# Substitutions in a minibinder against the acyl-CoA thioesterase YbgC

The starting design is a 64-residue minibinder that lays its first strand along a strand of the acyl-CoA thioesterase YbgC and rests its helix on a neighbouring target helix. All structures and outcomes here come from computational prediction, and none has been measured in an experiment.

Target sequence: MSDAMPANAGNPFQWPVRVYWEDTDAGGVVYHASYLRFMERARSEWLRAMGINQSLVKESTGLAFLVREMQIDFLRAALLDDELSVSVEIKERRAASILFAQTIRRADGAELIRAKVRVACVDIHRMRPVQIPADLIPGLPPKN

Starting design: MHLRLIIKFDFDIDDGVTVAISAVTKNGKTRSVASKKYPKDDLNYYEDFLEDFLKDFLKDFLKN

Predicted complex (target, then binder):
Amino acid sequence: MSDAMPANAGNPFQWPVRVYWEDTDAGGVVYHASYLRFMERARSEWLRAMGINQSLVKESTGLAFLVREMQIDFLRAALLDDELSVSVEIKERRAASILFAQTIRRADGAELIRAKVRVACVDIHRMRPVQIPADLIPGLPPKN
Amino acid sequence: MHLRLIIKFDFDIDDGVTVAISAVTKNGKTRSVASKKYPKDDLNYYEDFLEDFLKDFLKDFLKN
């Protein structure tokens, strides 16, 4: 059972990840690319916790959230069987984009990844950024 | 020094997506490492590229 934590009271949203062989090389060391998949899953679960089903949004509105930019610090490696926690925190909200801060920590508290990820709300038929609809994400902070 | 990457996605209605990867040096300067274009008809294609690139790049770039 995963223990997702809500993004309130000074604690950002957290999503648990167990490292499996598919995430690692033959020596059990997590591929750098796997961390990006862990962070994406956490952002997706953050949206789900806010009541957003991305496939339904895409189907009904033609909108999707696409990554525009990532800055990723790879600090320490994770290993097979590690229990990780992937955080999601909003650092900035613009009309058409959200800047997330994410960290990945091992259960012993070690910080493995520190990242900033800018995500845009995009009309997938035109591939253009569009304003995030006002009612789409109810807990979203005010625009900057 | 730990590795810092900047990954940018430029979407173009006619050309799909360009994925550009830069490494950030210890003095804060950004050095372009890779760039590739992908069709827009499947939003997941560039994610597969990114996964494969990071495996190959880090294998070669950070070896020893």

Binder Leu3, Leu5, Ile7 and Phe9 form backbone hydrogen bonds with target Phe74, Ile72, Met70 and Arg68, respectively. Binder Arg4 forms a salt bridge with target Asp73, while binder Phe11 and Ile13 reach target Met127 and Arg126. The binder helix covers target Tyr31, His32, Ala33 and Leu36, and its Glu51 pairs with target Arg37.

Every substitution is in the binder. Each variant is built on and compared with the working design, meaning the best design up to that point.

## Leu3Tyr, Leu5Thr and Ile6Met

This variant is level with the starting design by the score. Binder positions 3 and 5 keep their backbone hydrogen bonds, but Tyr3 loses the packing against target Phe74, which Thr5 retains. Met6 leaves target Glu69 and only grazes Met70 and Gln71. The pose shifts, bringing binder Phe49, Leu50 and Phe53 onto the target helix, which may offset the losses. The starting design remains the working design.

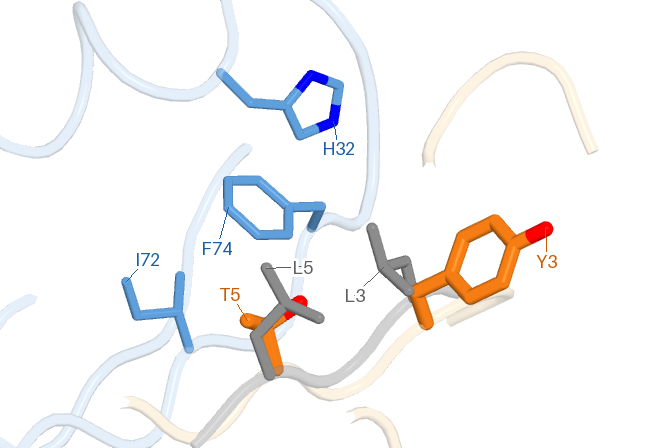
Leu5Thr and Leu3Tyr near target His32, Ile72 and Phe74, with old side chains in gray, new ones in orange and target residues in blue. These views use one predicted model apiece and draw its polar contacts as dashes; only those that persist from model to model count as bonds in the text.

## Phe9Tyr, Ile13Asp and Tyr46Phe

The score does not separate this variant from the working design, which stays in place. Tyr9 reproduces the contacts of phenylalanine with target Val67, Arg68 and Met70, so there appears to be room for a hydroxyl. Asp13 loses target Arg126, while binder Asp12 gains a salt bridge with target Arg68. Neither residue at position 46 contacts the target steadily.

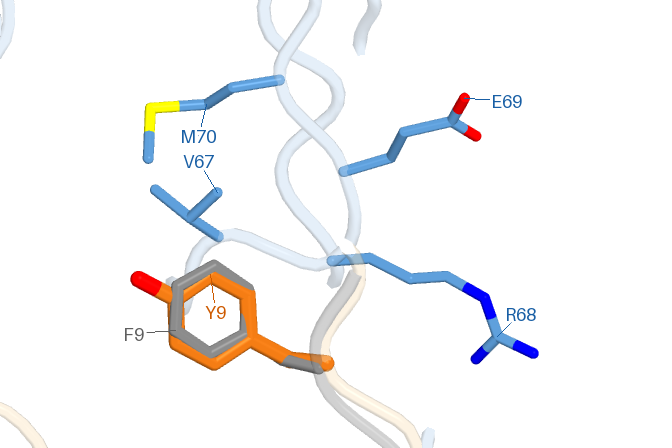
Phe9Tyr beside target Val67, Arg68, Glu69 and Met70.

## Ile6Val, Lys8Ile and Phe9Leu

These substitutions are inferior by the score and are discarded. Val6 and Ile8 only brush target Glu69, against which their predecessors pack. Leu9 keeps its hold on target Arg68, including the backbone hydrogen bond, but no longer reaches Val67 or Met70. Thinner packing along the strand is a plausible cause, though no single substitution can be blamed.

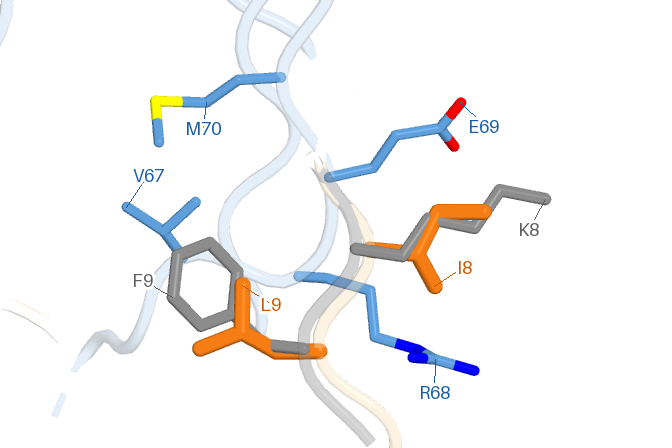
Phe9Leu and Lys8Ile with target Val67, Arg68, Glu69 and Met70.

## Ile6His, Phe9Gln and Tyr46Phe

By the score, this combination is comparable to the working design, and it is not adopted. Gln9 retains only the backbone hydrogen bond with target Arg68, and binder Leu3, Lys8 and Phe11 also lose some packing. His6, however, hydrogen-bonds to target Glu69 and packs against it and Gln71, which may compensate. Phe46 stays clear of the target. A ring at position 9 is thus dispensable in at least this setting.

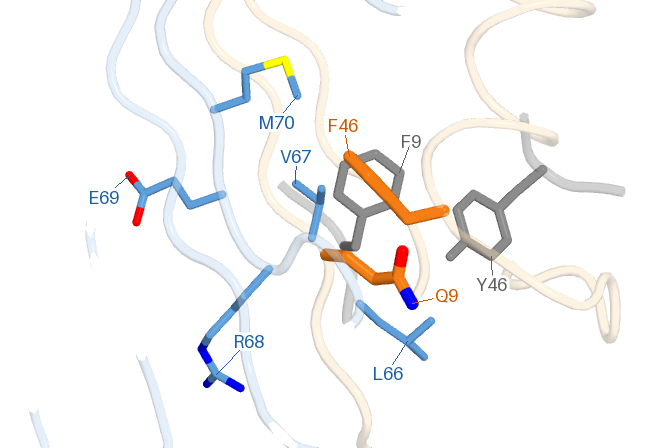
Phe9Gln and Tyr46Phe, shown with target Leu66 through Met70.

## Lys55Glu

Lys55Glu is superior by the score and becomes part of the working design. Like lysine, Glu55 packs against target Tyr31, but it adds a hydrogen bond to the backbone of target Ala33. A carboxylate can accept a hydrogen bond from a backbone amide, which lysine cannot, and this probably helps seat the binder helix. Binder Ile7 and Leu50 also gain packing against target Met70 and Arg37, respectively.

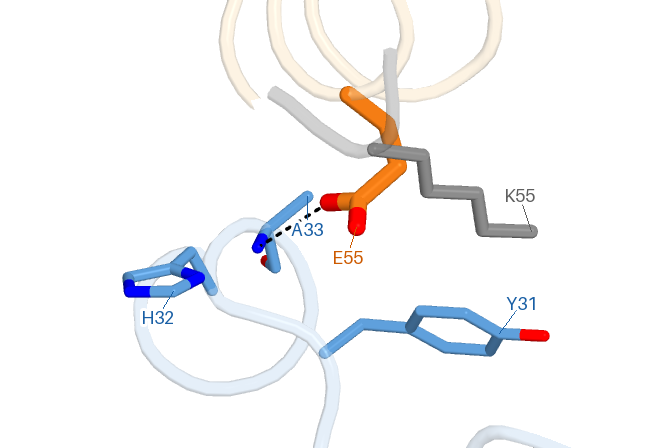
Lys55Glu next to target Tyr31, His32 and Ala33.

## Leu3Glu

The Leu3Glu variant is far inferior by the score and is dropped. The backbone hydrogen bond with target Phe74 survives, but the side chain no longer packs against that residue. A carboxylate is a poor partner for an aromatic face and is costly to remove from water, which likely explains the decline.

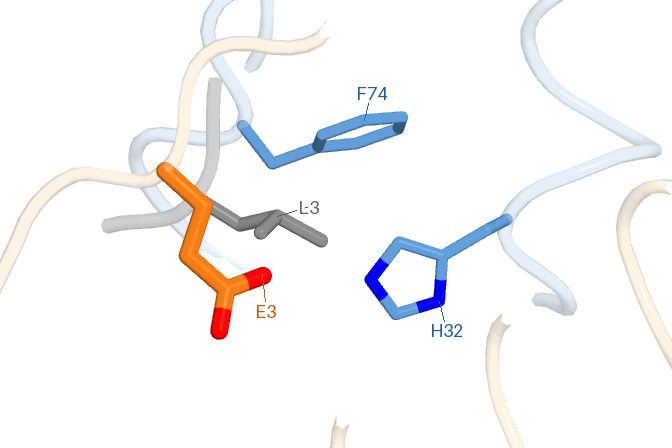
Leu3Glu near target His32 and Phe74.

## Leu3Phe and Ile6Thr

Together, these substitutions are superior by the score, and both are carried forward. Phe3 keeps the contacts of leucine with target Phe74 and also reaches target His32. Thr6 makes only glancing contact, as isoleucine does in the working design. Among other adjustments, binder His2 gains a hydrogen bond to the backbone of target Leu75, and binder Phe9 loses target Met70. The ring spanning His32 and Phe74 is the likelier source of the gain, but the variant does not isolate it.

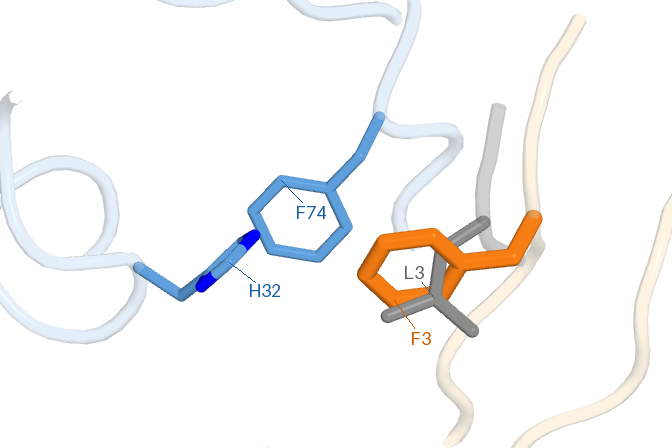
Leu3Phe with target His32 and Phe74.

## Arg4Phe, Phe11Leu and Glu51Arg

This variant is inferior by the score, by a wide margin, and is rejected. Phe4 packs along target Gln71 to Asp73 but cannot form the salt bridge with Asp73. Leu11 keeps target Met127 while losing Leu66 and Arg68. Arg51 replaces the salt bridge to target Arg37 with a close approach of two positive charges. Any of these changes could contribute.

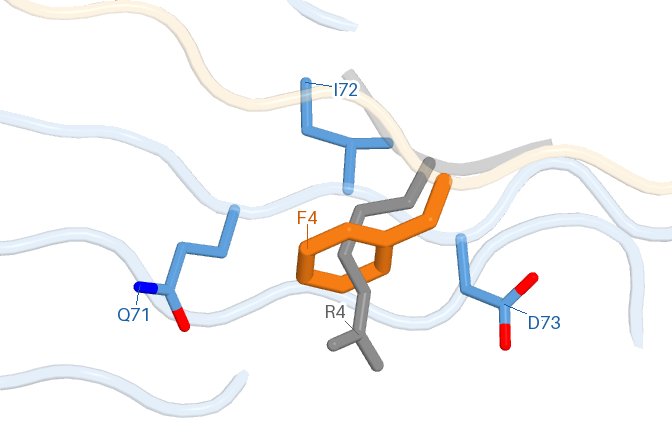
Arg4Phe opposite target Gln71, Ile72 and Asp73.

## Phe3Ala

Phe3Ala is much inferior by the score, so phenylalanine stays. Alanine preserves the backbone hydrogen bond with target Phe74 but is too short to pack against either that residue or His32. Binder Thr6 gains contact with target Glu69 without making up the loss. This single substitution indicates that the side chain at position 3 matters beyond the strand pairing.

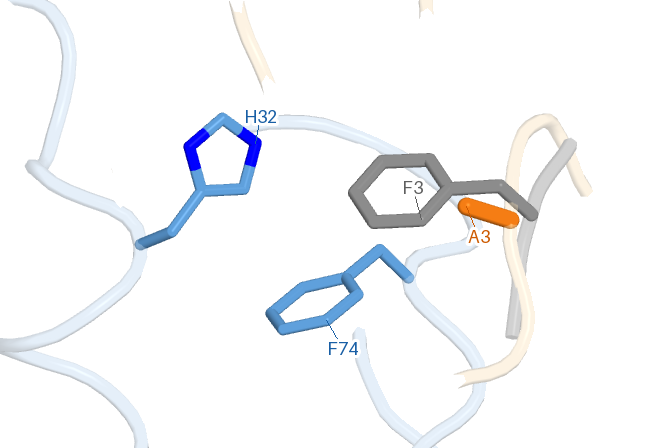
Phe3Ala near target His32 and Phe74.

## Phe11Tyr

Phe11Tyr leaves the score essentially unchanged and is not adopted at this step. Tyrosine keeps the packing against target Leu66, Arg68 and Met127 and adds a hydrogen bond to the backbone of Val67. The new bond may only repay the cost of taking the hydroxyl out of water.

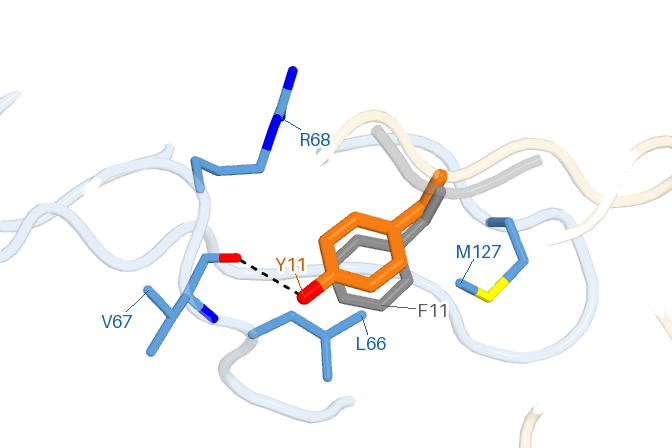
Phe11Tyr among target Leu66, Val67, Arg68 and Met127.

## Phe3Arg and Phe9Met

The pair is far inferior by the score and is set aside. Met9 preserves the contacts of phenylalanine with target Val67 and Arg68. Arg3 keeps its backbone hydrogen bond but packs against neither target His32 nor Phe74, and binder His2 loses its hydrogen bond to target Leu75. Given the glutamate and alanine results, position 3 is the more probable cause.

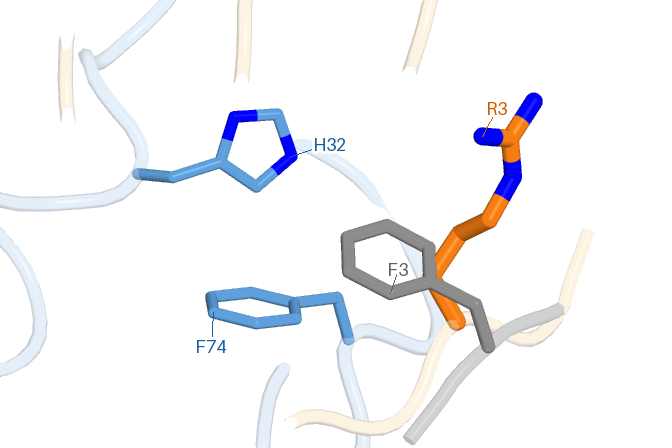
Phe3Arg near target His32 and Phe74.

## Ile13Asp and Glu55Lys

This variant is on a par with the working design by the score and does not replace it. Asp13 gives up target Arg126 and Met127, and Lys55 loses target Tyr31. Binder Leu43 picks up target Met127, while binder Glu47 comes close to the like-charged target Glu40. The contacts do not explain why undoing Lys55Glu costs so little here, so its benefit may depend on context.

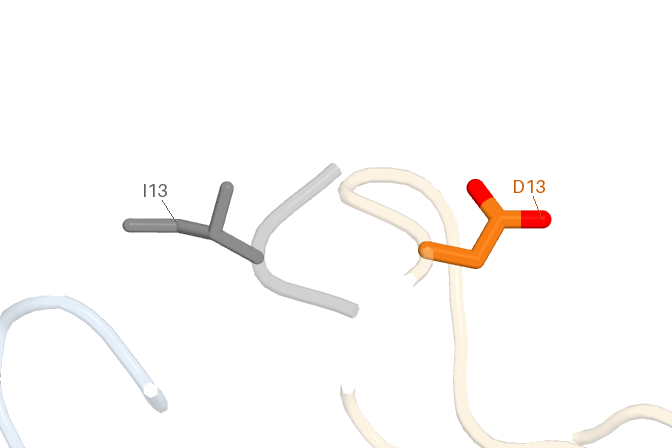
Ile13Asp, with the old binder laid onto the new pose and no target residue close enough to be drawn.

## Phe9Pro and Ile13Lys

By the score, this variant is greatly inferior, and neither substitution is kept. Pro9 packs only against target Glu69 and loses the backbone hydrogen bond with Arg68 that every other residue tried here preserves. Lys13 has no steady target contact. The pose shifts, and binder Phe3 comes away from target His32 and Phe74. Proline lacks an amide hydrogen and fits poorly within a strand, so disrupted pairing is the likely explanation.

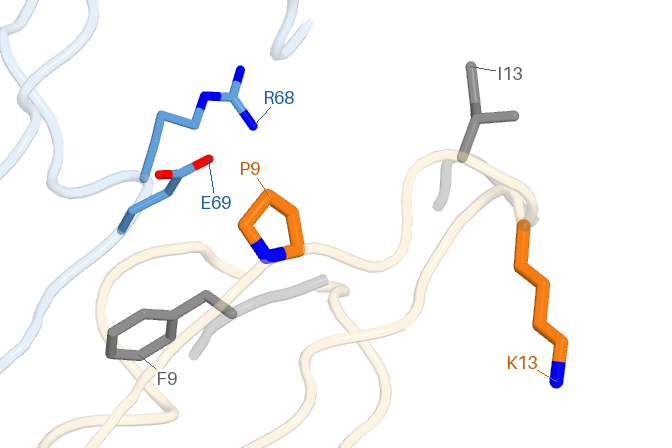
Phe9Pro and Ile13Lys with target Arg68 and Glu69, the old binder laid onto the new pose.

## Arg4Tyr

Arg4Tyr is inferior by the score, and arginine is retained. Tyrosine hydrogen-bonds to target Gln71 and packs against it and Asp73, but the salt bridge with Asp73 disappears. Neutral contacts apparently do not replace the charge pair, a reading consistent with the variant containing Arg4Phe.

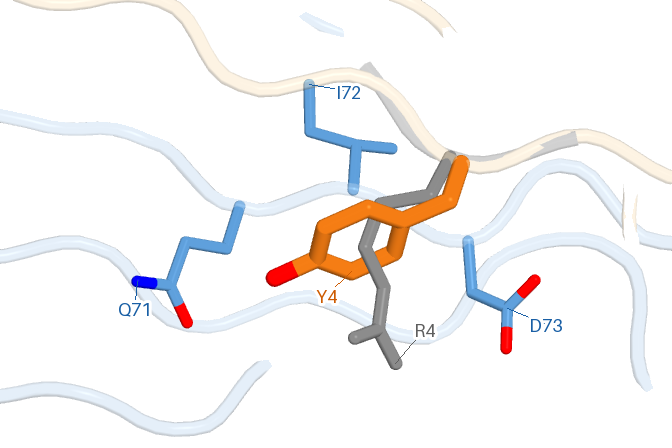
Arg4Tyr opposite target Gln71, Ile72 and Asp73.

## Glu51Met, Leu54Pro and Leu62Tyr

These substitutions roughly match the working design by the score and are not taken forward. Met51 loses the salt bridge with target Arg37, and Pro54 loses the packing against target Ala33 and Leu36. However, binder Glu47 takes over the salt bridge, and Tyr62 packs against and hydrogen-bonds to target His32, which leucine hardly reaches. These gains may balance the losses, although proline generally destabilizes a helix.

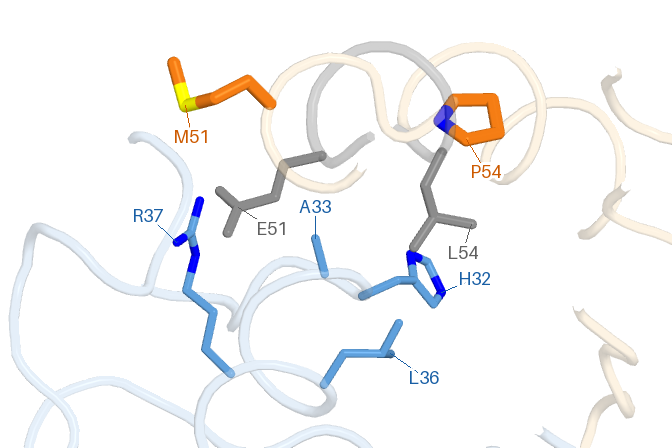
Glu51Met and Leu54Pro with target His32, Ala33, Leu36 and Arg37.

## Ile13Tyr

Ile13Tyr is neutral by the score, and the working design keeps isoleucine. The ring adds target His125 to the existing contacts with Arg126 and Met127, while binder Ile7 loses its packing against target Met70. Since variants containing Asp13 also hold level, this loop position appears to contribute little.

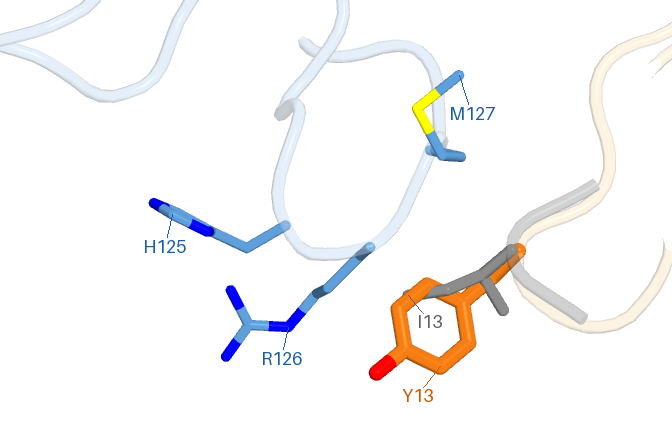
Ile13Tyr beside target His125, Arg126 and Met127.

## Leu5Lys and Leu50Asp

This pair is far inferior by the score and is discarded. The prediction cannot place the binder reliably, so no new contacts can be described. In the working design, Leu5 pairs with target Ile72 and packs against Phe74, while Leu50 has no steady target contact. Charges at these hydrophobic positions could disturb the interface, the binder's own fold, or both.

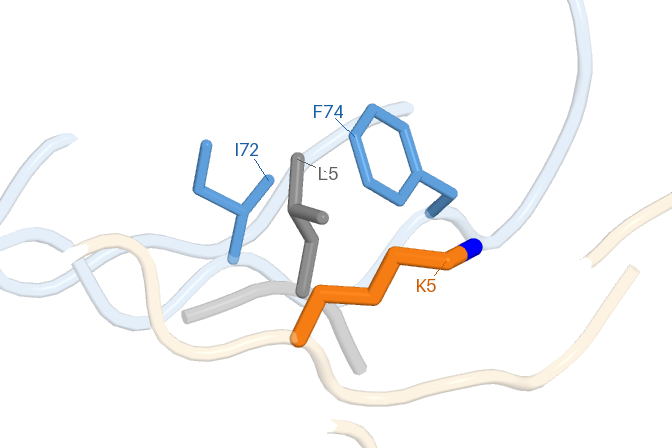
Leu5Lys with target Ile72 and Phe74.

## Phe11Tyr, Ile21Leu and Leu54Val

This combination is superior by the score and becomes the working design. Tyr11 again hydrogen-bonds to the backbone of target Val67 and now also packs against it. Position 21, in the binder's second strand, has no steady target contact before or after. The smaller Val54 loses target Leu36 and only skims Ala33, while binder Phe49 comes to pack against Leu36, and binder Leu50 against both. Because Phe11Tyr alone is neutral, the gain probably involves the other substitutions, perhaps through a resettling of the helix.

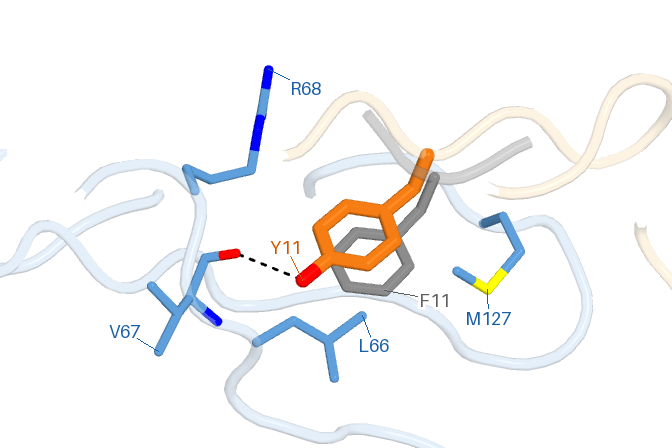
Phe11Tyr among target Leu66, Val67, Arg68 and Met127.

## The final design

The last variant is the best overall. It carries Leu3Phe, Ile6Thr, Phe11Tyr, Ile21Leu, Leu54Val and Lys55Glu, is far superior to the starting design by the score, and has a confidently predicted interface.

Final design: MHFRLTIKFDYDIDDGVTVALSAVTKNGKTRSVASKKYPKDDLNYYEDFLEDFVEDFLKDFLKN

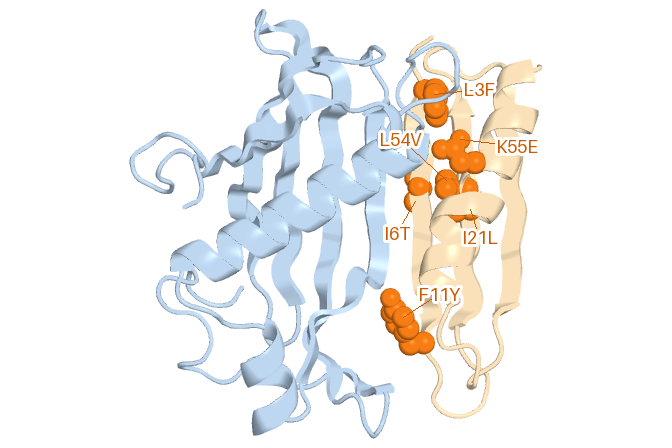
The final complex, with the target in pale blue, the binder in pale orange and side chains that differ from the start as orange spheres.

## What the target wants from a binder

The predictions favor an unbroken strand in which binder positions 3, 5, 7 and 9 pair with target Phe74, Ile72, Met70 and Arg68. Position 3 does best with a large hydrophobic side chain, with phenylalanine reaching both target His32 and Phe74. Position 4 favors arginine opposite target Asp73, and position 5 an uncharged residue against Phe74. Phenylalanine or tyrosine suits positions 9 and 11, although the backbone seems to matter more than the ring at position 9. Positions 6 and 13 appear tolerant.

On the binder helix, the predictions favor hydrophobic residues at positions 49, 50 and 58 over target His32, Ala33 and Leu36, and a glutamate at 47 or 51 for target Arg37. Glutamate at 55, near the backbone of target His32 and Ala33, helps in at least one context.

The predictions disfavor small or charged residues at position 3 and loss of the positive charge at position 4. On evidence from combined substitutions only, they also argue against proline in the paired strand, charges at positions 5 and 50, and a positive residue facing target Arg37.